The target is a DivIVA domain-containing protein from Bifidobacterium, and the chain used here may be just one domain of it. The binding site lies mostly on two loop segments that offer aromatic side chains and accessible backbone, with helical residues along one edge.

Target sequence: MDTLTAEKVRNQVFKLTFFNEGYRIDDVDSLLDKIAESLAAWETHHPESVTVTSDMLVPSQLPVARFRETYNKESVDAFIEEAREALAFYENYRYR

The starting design, a helical minibinder of 91 residues: SKGYEKMSHRAKERLKQVFEKLDEMGEEYGDDMKKKVKRAKKAHNLLVDGKVEAAKKIYLEIKEEIKDDPKLEKPKLLFKIVLEMPIEEAQ

Here is the predicted structure of the unmutated complex.
Amino acid sequence: MDTLTAEKVRNQVFKLTFFNEGYRIDDVDSLLDKIAESLAAWETHHPESVTVTSDMLVPSQLPVARFRETYNKESVDAFIEEAREALAFYENYRYR
Amino acid sequence: SKGYEKMSHRAKERLKQVFEKLDEMGEEYGDDMKKKVKRAKKAHNLLVDGKVEAAKKIYLEIKEEIKDDPKLEKPKLLFKIVLEMPIEEAQ
Repeated sequence: MDTLTAEKVRNQVFKLTFFNEGYRIDDVDSLLDKIAESLAAWETHHPESVTVTSDMLVPSQLPVARFRETYNKESVDAFIEEAREALAFYENYRYR
Repeated sequence: SKGYEKMSHRAKERLKQVFEKLDEMGEEYGDDMKKKVKRAKKAHNLLVDGKVEAAKKIYLEIKEEIKDDPKLEKPKLLFKIVLEMPIEEAQ
């Protein structure tokens, strides 16, 4: 099974919500940028450049917002778990 | 085409989703709303074509038409997003 890539993270777009609670666009996009940087570091064999680890994503709870465009919470949560798994794969493979 | 050209790919895709939601709302609210949605799309096309001042004129007209109507609170939010996001992203 292929691991989530930095490129996939850079191109990820979530379904928007407008009137229900969701995650703020800026908060999610900033987190995605950091995840992509770390995945790219693994992909290019530069683990010294990794800034986000799988452990940092496990208890992730982004603030919710209303009455503006936001990302669907469930979709973001599922993707963050996918990202955590991808980072953990590199961390464990590298450990070997 | 300064504002739109500076928008990221992700921001452009989000804007497409907002226009899709506006279309749904036009169907829900009726013909007057559909006309406003069509004008917003025309303004967006002008912005994409680099005709920023023409787009801004339409933005201001729509904003004025809806600013004080409490029945339009949800449409007002969506129009604010599509009319202001490309300009704010360029700032």

All structures and outcomes here come from computation, not from measurement.

The binder meets the target with helices 2 and 5. On helix 2, its Arg10 and Arg14 both form salt bridges with target Asp29, while its Arg10 and Gln17 hydrogen-bond to the target backbone. Further along, binder Val18 and Lys21 rest against target Phe18. Helix 5 brings Lys74, Leu77, Leu78 and Ile81 to a patch made of target Phe18, Phe19, Phe67, Arg68 and Glu69. Each trial mutates the best design so far, the template, and is compared with it.

Trial 1 is Arg14→Glu + Leu78→Met, and the variant's affinity is estimated to be far lower than the template's. Binder Arg14 lies against target Leu16, Ile25 and Tyr71, hydrogen-bonds to that tyrosine and pairs with target Asp29, while binder Leu78 contacts target Phe18 and Phe19. The variant cannot be placed reliably, so there are no new contacts to read. A glutamate facing an aspartate is the obvious suspect, though the methionine may contribute.

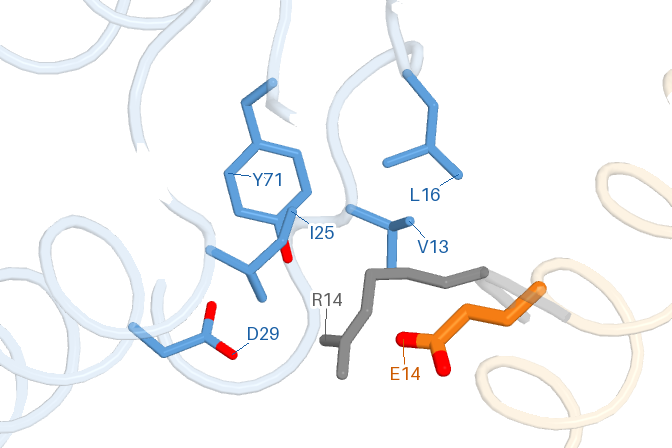
Arg14→Glu is overlaid on the template's pose near target Leu16, Ile25, Asp29 and Tyr71, with the old side chain gray, the new one orange and target residues blue. The close-ups each come from a single predicted structure, whose polar contacts are dashed; the text counts only contacts that most of the models share.

In trial 2, the Lys74→Val + Leu78→Trp variant shows greatly reduced predicted binding. Both original residues touch target Phe19, and the leucine also meets target Phe18. No dependable arrangement emerges for the variant. Tryptophan may be too bulky for the space beside those rings, and valine may be too short to replace the lysine's aliphatic stem.

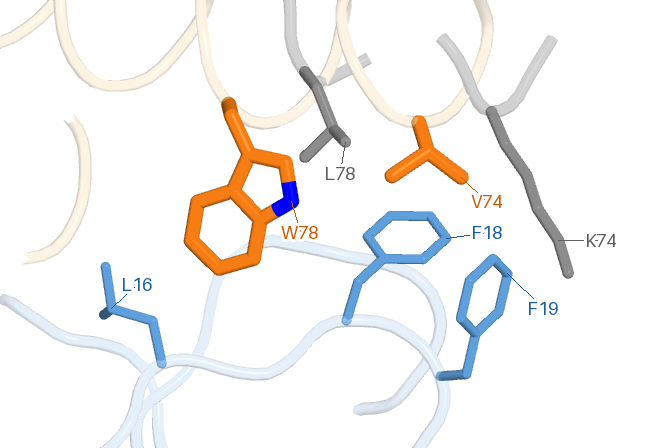
Lys74→Val + Leu78→Trp is shown beside target Leu16, Phe18 and Phe19.

Following Glu61→Asp + Leu72→Met in trial 3, computed affinity stays about level with the template's. Binder position 61 is on helix 4 and position 72 in a loop, and neither keeps up a contact with the target before or after. Binder Ile81 loses its contact with target Phe18, at no evident cost. These conservative mutations away from the interface seem tolerated, but they are not carried forward.

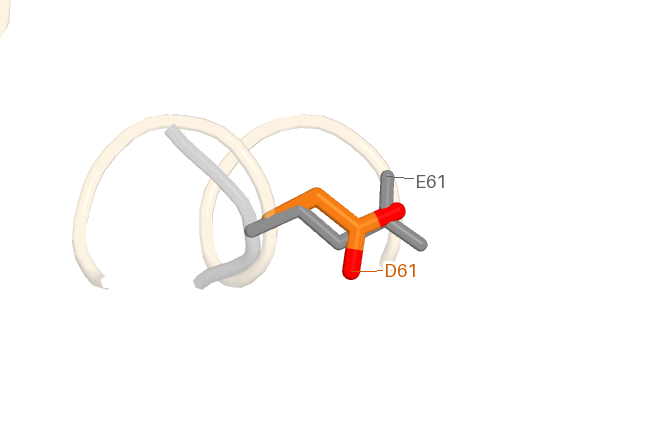
Glu61→Asp is shown with no target residue near enough to draw.

Trial 4 makes Glu13→Val + Arg14→Phe, and estimated affinity is much lower than the template's. Binder Glu13 leans on target Val13, a contact that valine could plausibly keep. Phenylalanine at binder position 14 offers nonpolar surface, but cannot reproduce the salt bridge to target Asp29 or the hydrogen bond to target Tyr71. That loss is the likelier cause, although the variant's placement is too uncertain to confirm it.

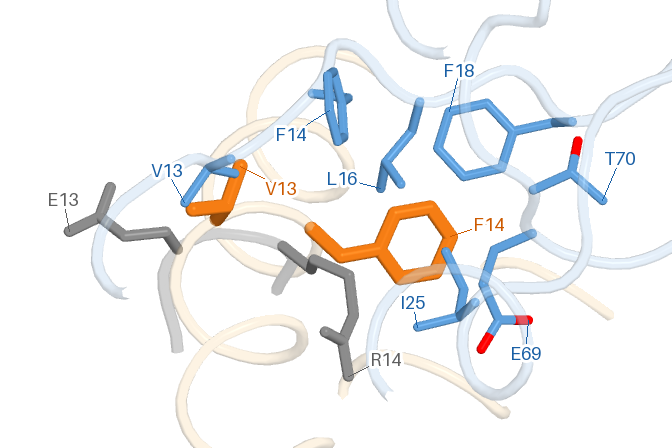
Glu13→Val + Arg14→Phe is overlaid on the template's pose near target Val13, Leu16 and Ile25.

The Arg10→Ser + Leu77→Pro variant of trial 5 shows sharply reduced binding in the model. Binder Arg10 hydrogen-bonds to the backbone of the target's Val9, Arg10 and Gln12, pairs with its Asp29 and touches its Leu32. Binder Leu77 sits against target Phe19, Phe67 and Arg68. The new complex is poorly defined, but serine is presumably too short to span the arginine's partners, and proline probably distorts helix 5.

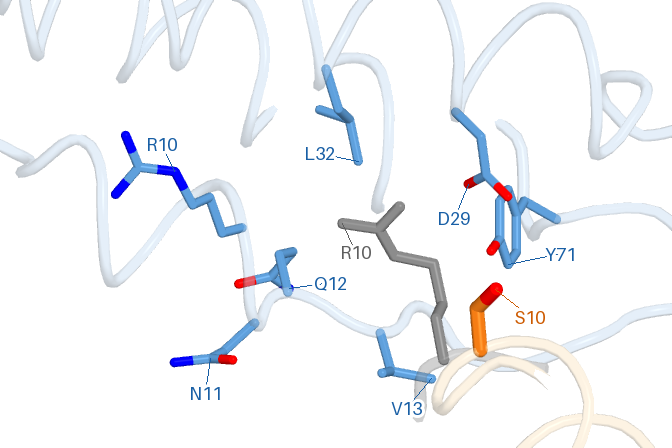
Arg10→Ser is superimposed on the template's pose beside target Arg10, Gln12, Asp29 and Leu32.

With Gln17→Tyr + Leu77→Arg in trial 6, predicted affinity falls steeply. Binder Gln17 hydrogen-bonds to the backbone of target Phe14 and Leu16, a job that suits an amide because it can both donate and accept. Tyrosine is unlikely to match that geometry, and arginine puts a charge where leucine met aromatic rings. Either could be responsible, and no reliable complex is available to distinguish them.

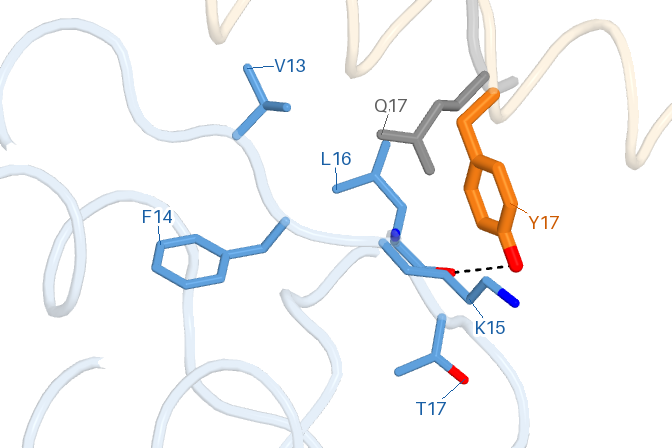
Gln17→Tyr is shown against the target segment from Val13 to Thr17.

Trial 7 is Gln17→Arg + Lys74→Glu, with affinity estimated far below the template's. The variant finds no settled position on the target. The arginine side chain donates hydrogen bonds but does not accept them, so it may fit the backbone of target Phe14 and Leu16 poorly. Glutamate, meanwhile, has less aliphatic length than lysine to lay against target Phe19.

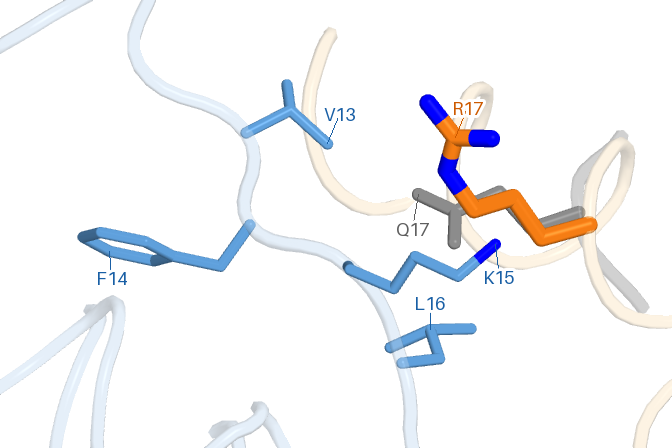
Gln17→Arg is overlaid on the template's pose alongside target Val13, Phe14, Lys15 and Leu16.

In trial 8, the Arg10→Ala + Arg14→Leu variant shows much weaker computed binding. These mutations remove both binder side chains that pair with target Asp29, along with their hydrogen bonds, and the docking becomes uncertain. Leucine could in principle still meet target Leu16 and Ile25, which suggests that nonpolar contact alone cannot stand in for the arginine pair.

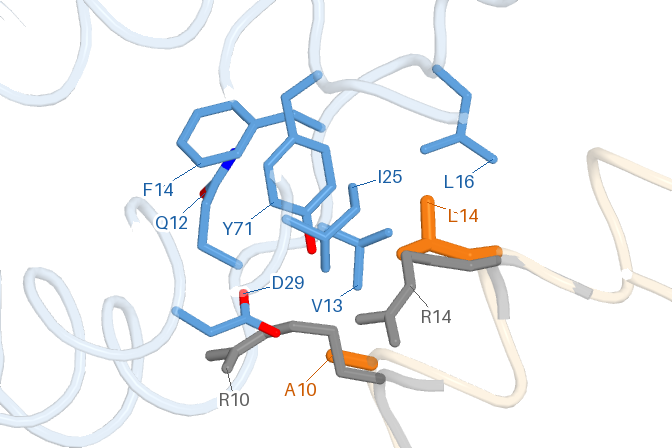
Arg10→Ala + Arg14→Leu is set on the template's pose near target Gln12, Leu16, Ile25, Asp29 and Tyr71.

After Arg10→Tyr + Glu13→Phe in trial 9, modelled affinity decreases greatly. Phenylalanine looks a reasonable neighbor for target Val13, but tyrosine has neither the charge to pair with target Asp29 nor the arginine's spread of donors for the backbone. The variant's contacts cannot be established, but any gain in nonpolar surface is apparently outweighed.

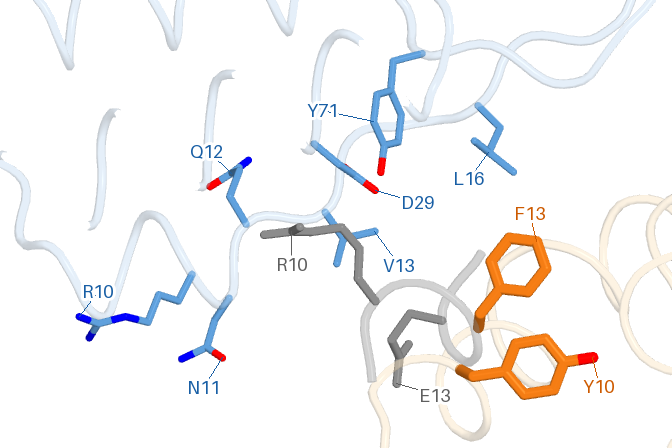
Arg10→Tyr + Glu13→Phe is overlaid on the template's pose beside target Arg10, Gln12, Val13 and Asp29.

Trial 10 makes Glu13→Lys + Met85→His, and affinity is estimated to be far higher than the template's. Binder Lys13 rests on target Val13 just as the glutamate did. On helix 5, Met85 had no persistent contact, whereas His85 grazes target Phe67 and Arg68. The packing nearby also shifts: binder Ile81 gains target Phe19, Phe67 and Arg68, while binder Leu77 lets go of that arginine.

The fuller seating of the isoleucine may explain the gain, and swapping a negative charge for a positive one may suit a target that is acidic overall. Neither mutation is tested alone, so the credit belongs to the pair. Both are carried forward in the new template.

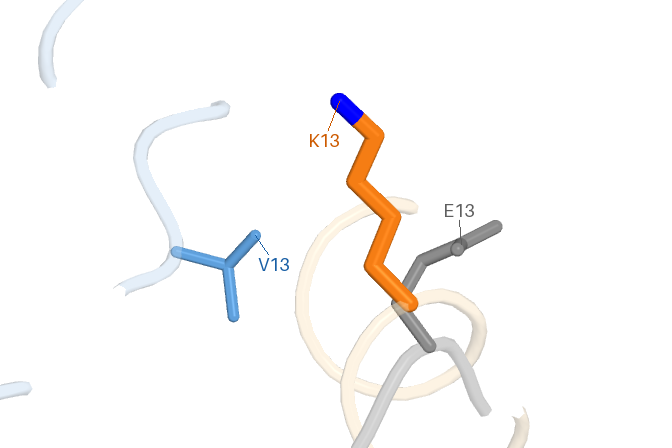
Glu13→Lys is shown next to target Val13.

The Arg14→Val + Val82→Tyr variant of trial 11 shows far weaker predicted binding than this new template. Valine is too short and nonpolar to replace the arginine's bonds to target Asp29 and Tyr71, and it is also less comfortable in a helix. Binder Val82 touches target Phe18 in the template, where a tyrosine might crowd the ring. Both remain inferences, since the variant has no trustworthy placement.

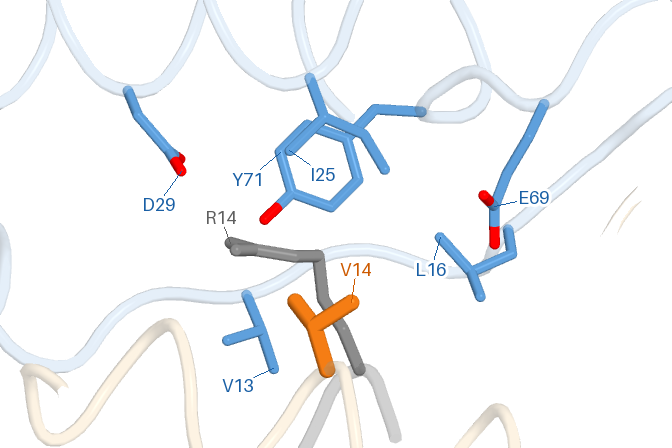
Arg14→Val is shown among target Leu16, Ile25, Asp29 and Tyr71.

Following Arg10→Tyr + Lys13→Phe in trial 12, expected affinity drops far below the template's. Here binder Arg10 adds a salt bridge with target Asp33 to its earlier contacts, and binder Lys13 lies on target Val13. The same aromatic pair as in trial 9 again leaves the complex unresolved, so having histidine at binder position 85 does not appear to compensate.

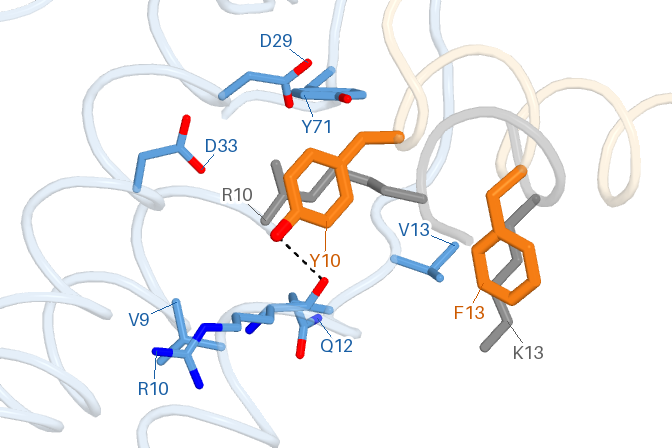
Arg10→Tyr + Lys13→Phe is shown with target Val9, Arg10, Gln12, Val13, Asp29 and Asp33.

Trial 13 is Arg14→Ala + Gln17→Leu, and estimated affinity is much lower than the template's. Alanine removes nearly all of the side chain that reaches target Ile25, Asp29 and Tyr71. Leucine is about the size of glutamine and might preserve its packing against target Lys15 and Leu16, but its side chain cannot hydrogen-bond to the backbone. The variant adopts no clear binding mode, plausibly because helix 2 has lost much of its polar anchoring.

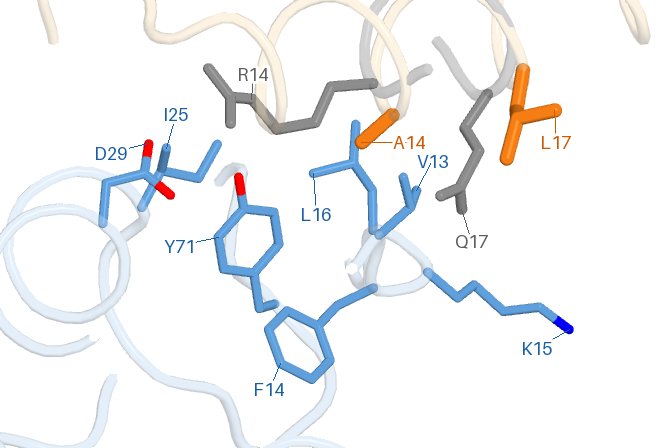
Arg14→Ala + Gln17→Leu is shown near target Phe14, Lys15, Leu16, Asp29 and Tyr71.

In trial 14, the Leu78→Val + Ile81→Gln variant shows greatly reduced binding in the model, and here the new contacts can be read. Binder Val78 keeps target Phe18 but no longer reaches target Phe19. Binder Gln81 keeps target Phe18 and Glu69 but gives up target Phe19, Phe67 and Arg68, and binder Val82 comes off target Phe18. A shorter side chain and a more polar one together seem to leave the aromatic patch poorly covered, even with helix 2 unaltered.

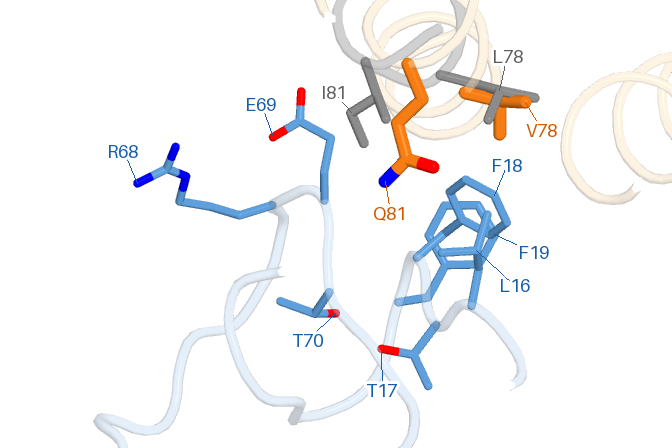
Leu78→Val + Ile81→Gln is shown with the template laid onto the variant's pose, near target Phe18, Phe19, Arg68 and Glu69.

With Arg10→Val + Leu77→Thr in trial 15, computed affinity decreases sharply. Valine can supply none of the arginine's bonds to the target's backbone, Asp29 or Asp33. Threonine is smaller and more polar than the leucine that meets target Phe19 and Phe67. Both are also β-branched and may weaken their helices, but the complex is too uncertain to say which effect dominates.

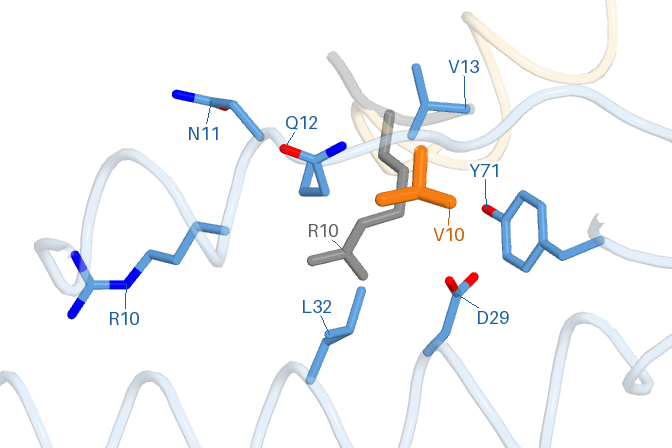
Arg10→Val is superimposed on the template's pose near target Arg10, Gln12, Asp29 and Leu32.

Trial 16 makes Lys74→Ala + Leu77→Phe, and affinity is estimated to be lower than the template's. Binder Ala74 only brushes target Phe19, where the lysine lay against it. Binder Phe77 holds that same ring but loses target Phe67, and binder Ile81 slips off target Phe19. Adding an aromatic ring to an aromatic patch thus brings no new partners here, and the lysine and leucine together appear to fit its shape better.

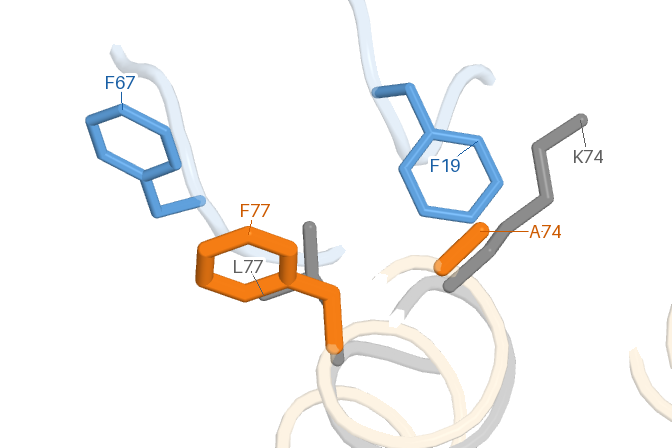
Lys74→Ala + Leu77→Phe is shown beside target Phe19 and Phe67.

The His9→Tyr + Pro86→Lys variant of trial 17 shows improved predicted binding. On helix 2, His9 touched target Asn11, and Tyr9 keeps that contact while extending to target Val13. On helix 5, Pro86 had no lasting contact, whereas Lys86 forms a salt bridge with target Glu69, and removing the proline may also steady the helix. Binder Arg10 loses target Leu32 and Asp33 but retains its bonds to the target's backbone and Asp29, which suggests that the lost contacts are secondary. Either mutation or both could drive the gain, and both join the template.

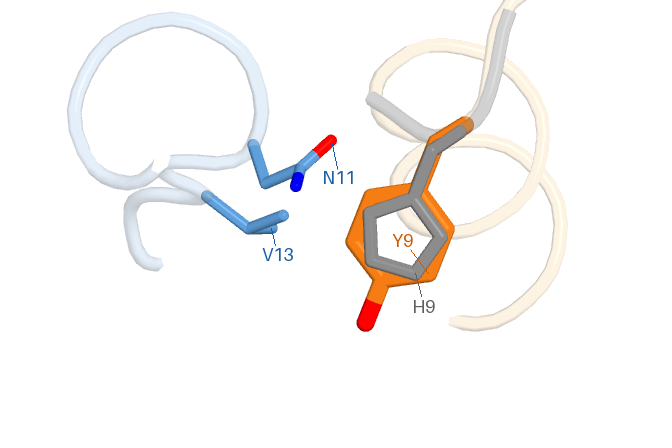
His9→Tyr is shown next to target Asn11 and Val13.

Following Arg10→Glu + Arg14→Ala in trial 18, predicted affinity falls far below the template's. Neither new side chain can pair with target Asp29, and the glutamate probably repels it while offering no donors to the target backbone. As in trial 8, losing both arginines leaves no well-defined complex, and the template stays as it is.

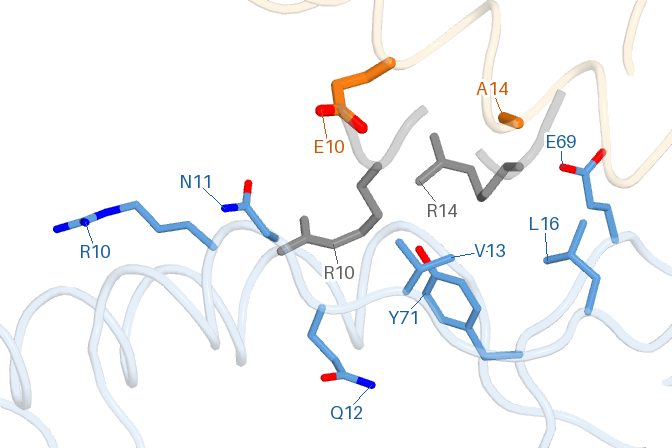
Arg10→Glu + Arg14→Ala is overlaid on the template's pose near target Arg10, Gln12, Leu16 and Tyr71.

The best design overall is the one from trial 17. It carries His9→Tyr + Glu13→Lys + Met85→His + Pro86→Lys and is predicted to bind far better than the starting design. Its interface is modelled with confidence, and binder His85 now both lies against target Arg68 and hydrogen-bonds to it.

Final sequence: SKGYEKMSYRAKKRLKQVFEKLDEMGEEYGDDMKKKVKRAKKAHNLLVDGKVEAAKKIYLEIKEEIKDDPKLEKPKLLFKIVLEHKIEEAQ

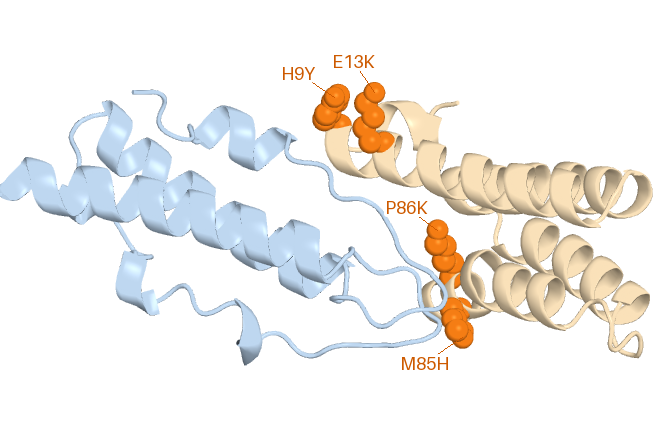
The whole final complex is shown with the target pale blue, the binder pale orange and the side chains that differ from the start as orange spheres.

Against this target, the predictions favor a polar anchor on helix 2 and a closely fitted aliphatic face on helix 5. The anchor consists of binder Arg10 and Arg14 converging on target Asp29, with binder Arg10 and the amide of Gln17 bonding to the target backbone. The aliphatic face is binder Leu77, Leu78 and Ile81 over target Phe18, Phe19 and Phe67, flanked by binder Val18, Lys21, Lys74 and Val82. Because the mutations come in pairs, the case for any one position is an inference, best supported for the repeatedly replaced arginines.

The predicted gains come at the rim, with that core retained: tyrosine at binder position 9 and lysine at 13 beside target Val13, histidine at 85 against target Arg68, and lysine at 86 opposite target Glu69. The predictions disfavor variants that make either arginine neutral or acidic, replace the amide at binder position 17, shorten the lysine at 74, or exchange the central leucines and isoleucine of helix 5 for shorter, bulkier, polar or helix-breaking residues.